The target is the DNA protection during starvation protein from Bacilli.

Target sequence: MKTINSVDTKEFLNHQVANLNVFTVKIHQIHWYMRGHNFFTLHEKMDDLYSEFGEQMDEVAERLLAIGGSPFSTLKEFLENASVEEAPYTKPKTMDQLMEDLVGTLELLRDEYKQGIELTDKEGDDVTNDMLIAFKASIDKHIWMFKAFLGKAPLE

Starting nanobody, numbered sequentially rather than by an antibody scheme: QVQLVESGGGLVQAGGSLRLACIASGRGFRSFSMAWFRQAPGKEREFVAAISRNGDTTYYGESVKGRFTISRDNAKNTVYLQMNRLKPEDTAVYFCAATRLFRIEDLTESDFDFWGQGTQVTVSS

Computed backbone of the complex, before any changes:
Amino acid sequence: MKTINSVDTKEFLNHQVANLNVFTVKIHQIHWYMRGHNFFTLHEKMDDLYSEFGEQMDEVAERLLAIGGSPFSTLKEFLENASVEEAPYTKPKTMDQLMEDLVGTLELLRDEYKQGIELTDKEGDDVTNDMLIAFKASIDKHIWMFKAFLGKAPLE
Amino acid sequence: QVQLVESGGGLVQAGGSLRLACIASGRGFRSFSMAWFRQAPGKEREFVAAISRNGDTTYYGESVKGRFTISRDNAKNTVYLQMNRLKPEDTAVYFCAATRLFRIEDLTESDFDFWGQGTQVTVSS
């Protein structure tokens, strides 16, 4: 059955609204607390990521509205519905530890976007499918680059 | 990390009803699709029912469709399986399971990362 804008697609998009909101908070935590080698470059990179994932969040929420859904819009809703985890910064972390956490979060998003791509392809929702493909491609590139920073092979 | 604990199993006569509950502890219950599986002695685990994260979409195995109802209460971190018109063939250990997959169709045992310990349901003739 091809059902464009099904409940499954609306649920998926809203889950990503929650994820992306928690992720932008995590990016800021990394941005504020990072220390050590490569600080100036990585500090600026976090600003770039914040902007990019803020734009993804808005596009996901607006696509959800466009297909008749209702985005989560409170901090409580974001935290209760996100797969992305957060924790207070209570002990110093190395640059590598912060980048490993960032990569882990990007991998979580990549894996969920892959499922959204499959879901929307099955449903025939070409517009949502195309948007998710573009976003996943950017996430794939970020994962490669941050793993390279960590000295890891692309297939790790 | 989510931990799942089933309850509500027991002995019931054929034609009777039983309601299973699965309580999740830990973070992120709402970030999982949930399912029930069952395993009769000497058989592989069989898919019973699945429910989407917000509870709006459900999917049932053919052998239980029309008789069983899966539901969830996200405020209580609980998934339910209402079992009506029970048959001796429904006798099994029933397991609650959680997955980060968004699809709830065509799910198999390997799609689920978190499992409860199971609760025994016995339907006497």
């Amino acid at each position: 059955m091809k059902t464009i804008n099904s409940v499954d697609t609306k649920e998926f998009l809203n889950h990503q609204v929650a994820n992306l909101n928690v992720f932008t908070v995590k990016i800021h935590q990394i941005h504020w607390y990072m220390r050590g080698h490569n600080f100036f470059t990585l500090h600026e990179k976090m600003d770039d990521l914040y902007s990019e994932f803020g734009e993804q969040m808005d596009e996901v929420a607006e696509r959800l509205l466009a297909i008749g859904g209702s985005p989560f819009s409170t901090l409580k809703e974001f935290l209760e519905n996100a797969s992305v985890e957060e924790a207070p910064y209570t002990k110093p972390k190395t640059m590598d530890q912060l980048m490993e956490d960032l990569v882990g979060t990007l991998e979580l998003l990549r894996d969920e976007y892959k499922q959204g791509i499959e879901l929307t392809d099955k449903e025939g929702d070409d517009v949502t499918n195309d948007m998710l493909i573009a976003f996943k491609a950017s996430i794939d590139k970020h994962i490669w680059m941050f793993k390279a920073f960590l000295g890891k092979a692309p297939l790790e | 990390q989510v931990q799942l604990v089933e309850s509500g199993g027991g002995l019931v006569q054929a034609g009777g009803s039983l309601r299973l509950a699965c309580i999740a502890s830990g973070r992120g219950f709402r970030s999982f699709s949930m399912a029930w599986f069952r395993q009769a002695p000497g058989k592989e685990r069989e898919f019973v029912a699945a429910i989407s994260r917000n509870g709006d979409t459900t999917y049932y195995g053919e052998s239980v469709k029309g008789r069983f109802t899966i539901s969830r209460d996200n405020a209580k971190n609980t998934v339910y399986l209402q079992m009506n018109r029970l048959k001796p063939e429904d006798t099994a250990v029933y397991f609650c399971a959680a997955t980060r997959l968004f699809r709830i169709e065509d799910l198999t045992e390997s799609d689920f990362d978190f499992w409860g310990q199971g609760t025994q349901v016995t339907v006497s003739s």

None of these binders has been made or assayed; all structures and binding effects are predictions.

The first variant is S31L + N54D + D56S. In the starting binder, S31 of CDR1 rests against target S83, N54 of CDR2 makes a backbone hydrogen bond to target E11, and D56 has no consistent partner. Computed binding goes down, so the starting design remains the incumbent. The binder shifts, with L31 lying against target N81 and A82 and R30 losing target N81. D54 keeps the backbone bond but brings its negative charge close to target E11. Either this repulsion or the bulk of leucine could be responsible.

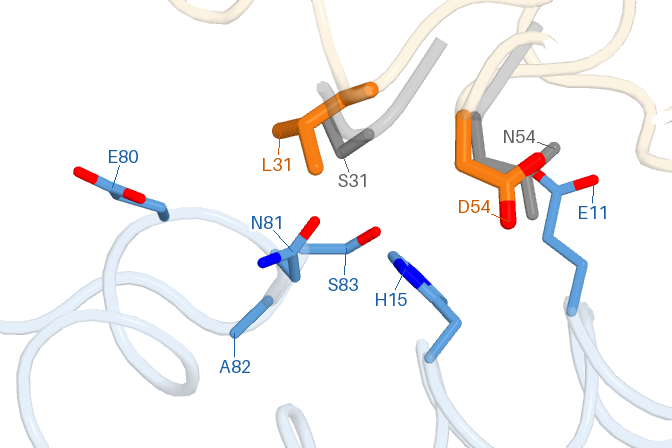
S31L and N54D near target E11, H15 and E80 to S83, with old side chains gray, new ones orange and target residues blue. Here and below, any dashes link polar atoms that lie close in one sampled model; the text follows the consensus of the predictions, so the two can differ.

In R53N + F102R, both altered residues touch the target. Binder R53 forms a backbone hydrogen bond to target E11, while F102 of CDR3 nestles among target F12, H15, E112 and Q115, with a backbone bond to Q115. The pair is predicted to destabilize the complex severely, and no reliable binding arrangement emerges. A charged arginine is probably a poor replacement for an enclosed aromatic ring, although R53N may contribute.

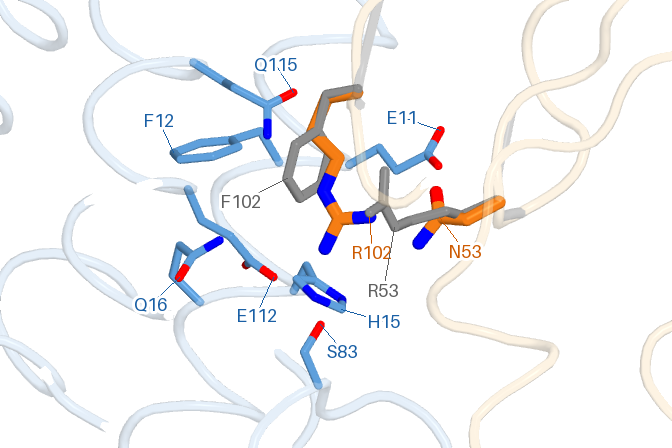
F102R and R53N, overlaid on the incumbent's pose, near target E11, F12, H15, E112 and Q115.

R30K + S33E + I104L changes an arginine that lies against target E80 and N81 and forms a salt bridge with E80, along with two residues lacking steady contacts. The variant is inferior by the score. Binder K30 preserves the arginine's contacts, E33 grazes target V7, and L104 finds no partner, so the contacts do not explain the loss.

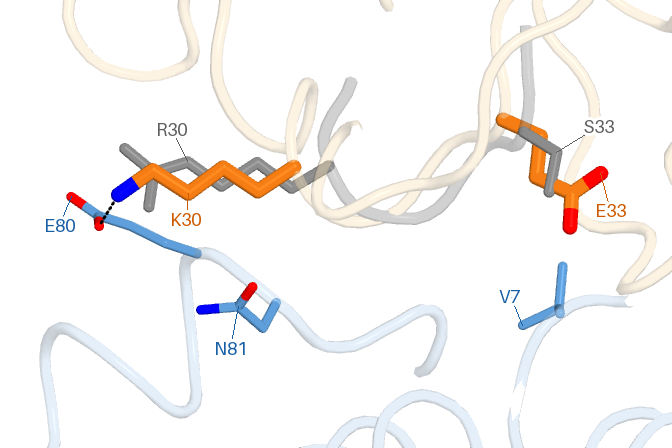
R30K and S33E with target V7, E80 and N81.

L101F + F102Y enlarges a binder leucine that brushes target Q115 and adds a hydroxyl to the ring lodged against target F12 and H15. Computed binding falls sharply, and the binder can no longer be placed with confidence. The site may have no room for the hydroxyl, or the neighboring ring at 101 may disturb the loop.

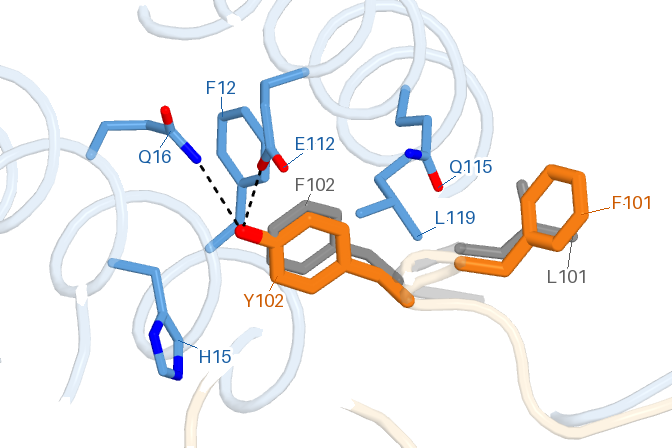
F102Y and L101F with target F12, H15, E112, Q115 and L119.

D56V + E105L + D106E replaces three acidic binder residues, none in sustained contact with the target. It is predicted to impair binding greatly and leaves the pose uncertain. The incumbent's contacts offer no explanation, though removing two negative charges might alter loop shape or longer-range attraction.

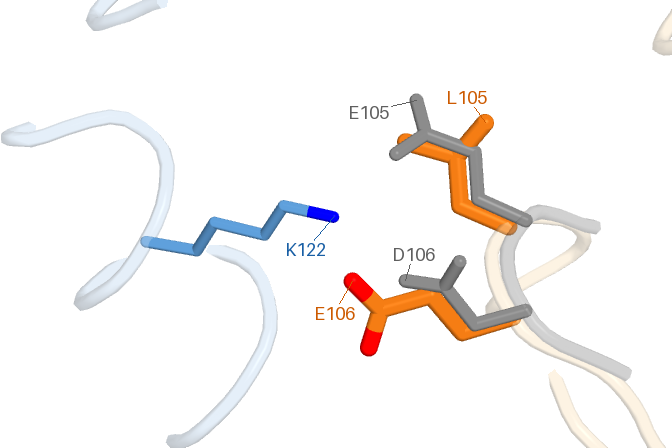
E105L and D106E, overlaid on the incumbent's pose, near target K122.

R30N + S31P + R53S alters the binder residues that meet target E80 and N81, S83, and E11, respectively. The result is far inferior by the score, with no dependable model of the complex. Asparagine cannot form the salt bridge to target E80, and proline restricts the CDR1 backbone; either could plausibly unseat the loop.

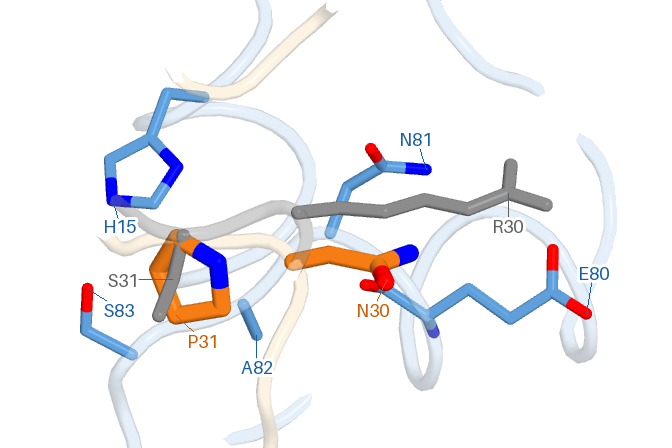
S31P and R30N with target H15 and E80 to S83.

S31A + N54S shortens the binder side chains that lie against target S83 and E11. Computed binding goes up, and this variant becomes the incumbent. A31 lightly touches target H15 and N81 to S83. S54 retains the backbone bond to target E11 and adds another hydrogen bond to it. A short, neutral donor suits a carboxylate, making that bond a likely source of the gain, although the two substitutions are not tested separately.

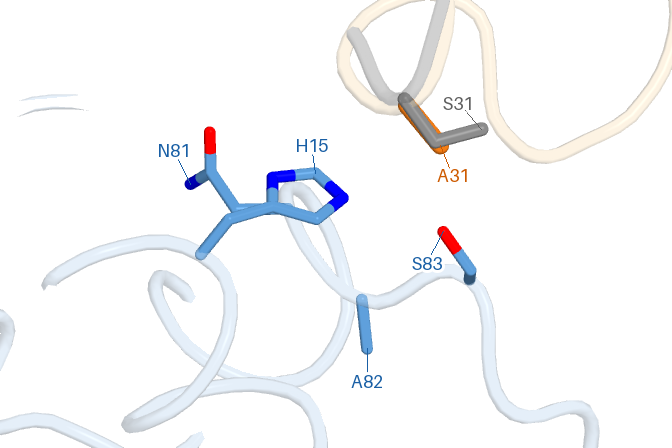
S31A with target H15, N81, A82 and S83.

R103I + F112A replaces two residues of the binder's CDR3 that have no regular target partner. The pair is predicted to stabilize the complex and is carried forward. I103 now sits against target E118 and L119, while A112 stays out of contact. Isoleucine probably helps by covering the target leucine and the aliphatic part of the glutamate, but an indirect effect of F112A cannot be excluded.

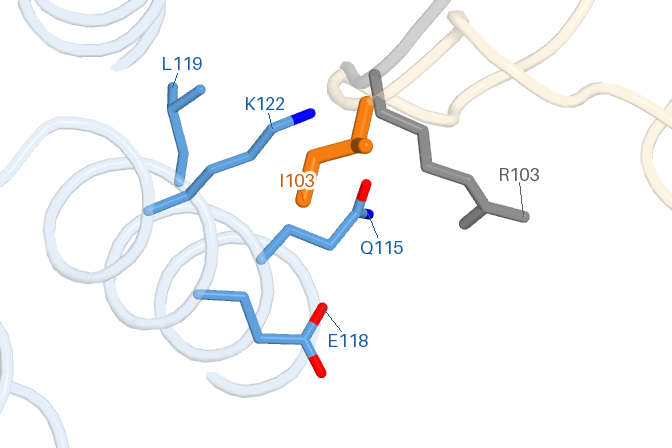
R103I with target Q115, E118, L119 and K122.

R53Q + I103W changes that isoleucine together with binder R53, which leans on target E11 and makes a backbone bond to it. Against the new incumbent, computed binding drops steeply. No trustworthy pose is found. Tryptophan may be too large for the surface at target E118 and L119, or the loss of a positive charge near target E11 may be costly.

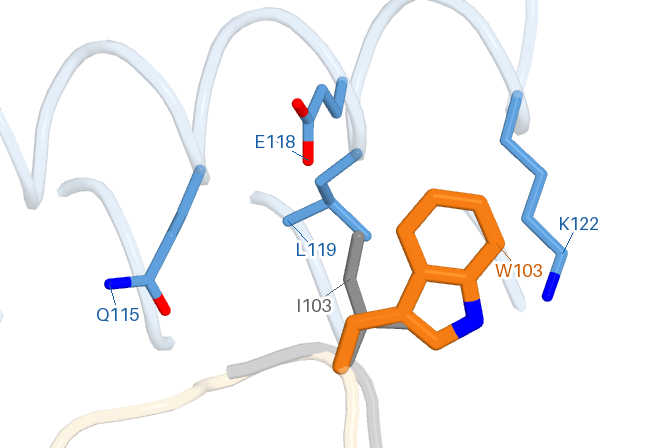
I103W with target Q115, E118, L119 and K122.

R30K + S54D + L101E involves the binder's salt bridge to target E80, its hydrogen bonds to target E11 and a glancing contact with target Q115. The combination is predicted to impair binding. K30 and E101 keep their predecessors' contacts, but D54 loses the extra hydrogen bond and sets one carboxylate beside another at target E11. The same apposition occurs with N54D, which strengthens the case for repulsion without isolating it.

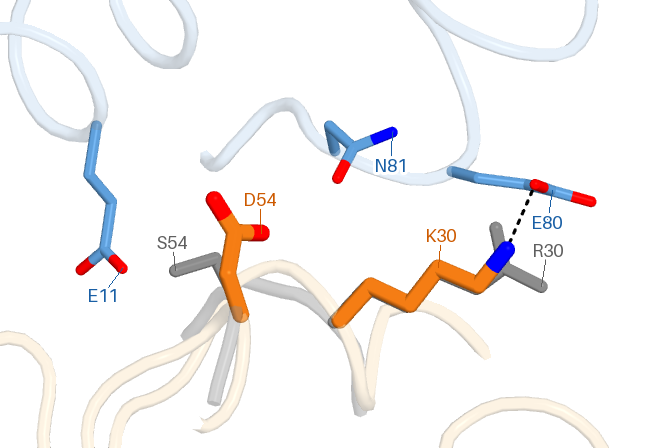
R30K and S54D with target E11, E80 and N81.

In A31S + D56R + I103G, the outgoing alanine skims target H15 and E80 to S83, the aspartate grazes target V7, and the isoleucine covers target E118 and L119. This variant is markedly inferior by the score. S31 touches the same residues as alanine, and R56 makes closer contact with target V7, but G103 only brushes target Q115. Lost nonpolar packing at 103, perhaps with added loop flexibility, is the likeliest cause.

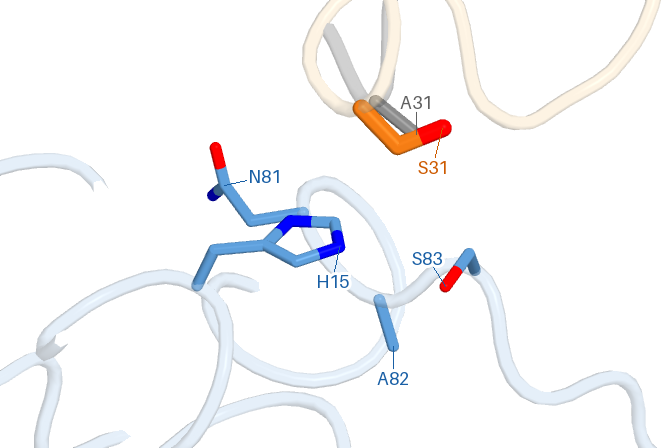
A31S with target H15, N81, A82 and S83.

S54R + T57Y replaces two small CDR2 residues that hydrogen-bond to target E11 and D8, respectively. It is predicted to destabilize the complex strongly. R54 lies along target E11 but keeps only the backbone bond, and Y57 rests on target V7 and D8 without threonine's hydrogen bond. Binder D56 also comes close to the like charge of target E11. Added bulk apparently cannot make up for well-placed hydroxyls on this acidic helix.

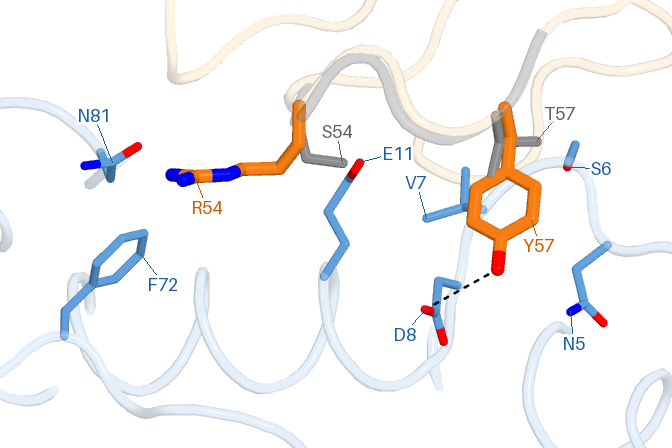
T57Y and S54R with target V7, D8, E11 and nearby residues.

R100N + L101K + I104L changes two CDR3 residues that just reach target Q115 and a third with no lasting contact. The variant is predicted to improve binding and takes over as the incumbent. N100 gains a backbone hydrogen bond to target Q115, whereas K101 and L104 form nothing new. The bond is the most visible explanation, perhaps reflecting a better-seated loop, though any of the three substitutions could help produce it.

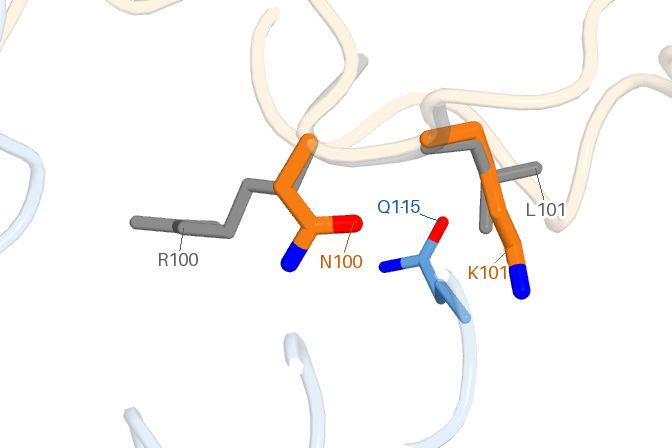
R100N and L101K beside target Q115.

A31M + N100S replaces the binder alanine beside target H15 and E80 to S83, and the asparagine bonded to target Q115. Computed binding declines. M31 presses against target A82 and S83, but S100 loses the backbone bond. Elsewhere, binder R30 and D56 lose their packing against target N81 and V7. The longer side chain may gain its local contact by nudging the rest of the binder out of place.

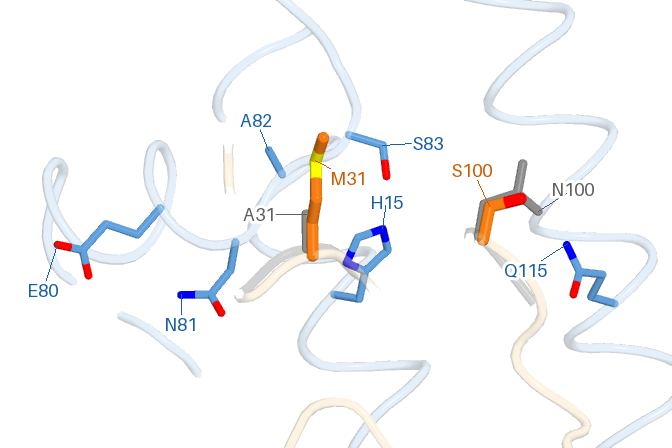
A31M and N100S with target H15, E80 to S83 and Q115.

A31S + N100R + I103G restores two starting residues in place of that alanine and asparagine, and substitutes glycine for the isoleucine on target E118 and L119. A large loss of binding is predicted. S31 makes only light contacts, R100 lacks the bond to target Q115, and G103 merely grazes target D8 and L119. Binder R53 gains a salt bridge to target E11, but packing against target N81 and V7 and the hydrogen bond to target D8 disappear. Both variants containing G103 fare very poorly, suggesting that the isoleucine matters, although both also carry A31S.

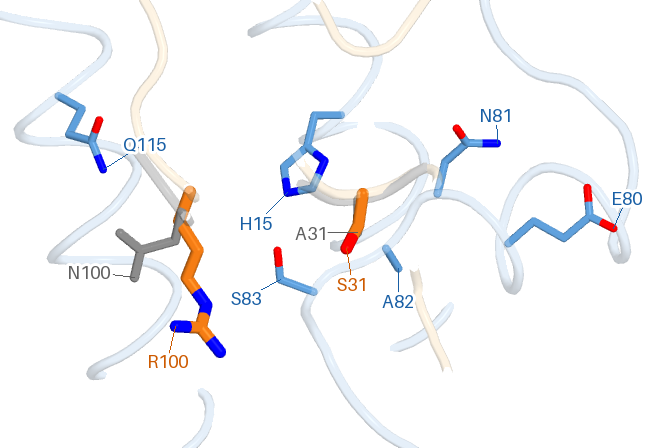
A31S and N100R with target H15, E80 to S83 and Q115.

The best design is therefore the incumbent carrying S31A + N54S + R100N + L101K + R103I + I104L + F112A. It is far superior to the start by the score, and its interface is modelled with confidence.

Final sequence: QVQLVESGGGLVQAGGSLRLACIASGRGFRAFSMAWFRQAPGKEREFVAAISRSGDTTYYGESVKGRFTISRDNAKNTVYLQMNRLKPEDTAVYFCAATNKFILEDLTESDADFWGQGTQVTVSS

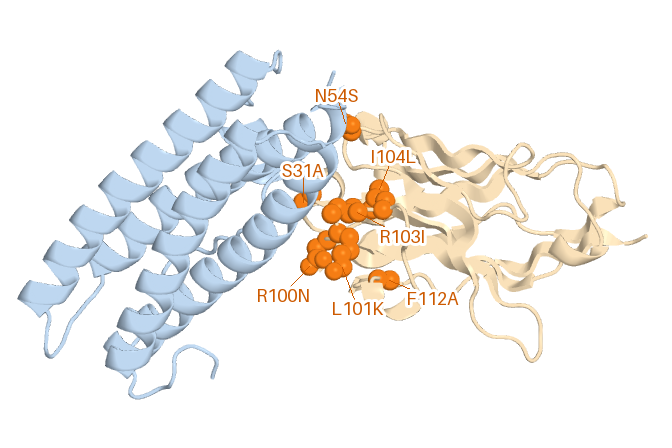
The whole final complex, with the target pale blue, the binder pale orange and side chains that differ from the start as orange spheres.

The predictions favor a binder that matches three parts of this target. At the acidic helix bearing target D8 and E11, they favor small hydrogen-bond donors in CDR2: S52 and S54 for E11, and T57 for D8. Binder R53 adds a backbone bond to target E11, and D56 rests on target V7. Along target E80 to E85, they favor positive CDR1 side chains, with a small alanine at 31. Binder R30 pairs with target E80, while R27 pairs with target E85 and bonds to the backbone of S83 and V84.

At the third site, the predictions favor nonpolar CDR3 side chains of fitting size: F102 among target F12, H15, E112 and Q115, and I103 on target E118 and L119. Backbone bonds from binder N100 and F102 to target Q115, and a salt bridge from binder E105 to target K122, complete the patch.

The changes to avoid, inferred from variants with several substitutions each, are an acidic or large residue at binder position 54, bulk or proline at 31, glycine or tryptophan at 103, and replacement of R53 or F102.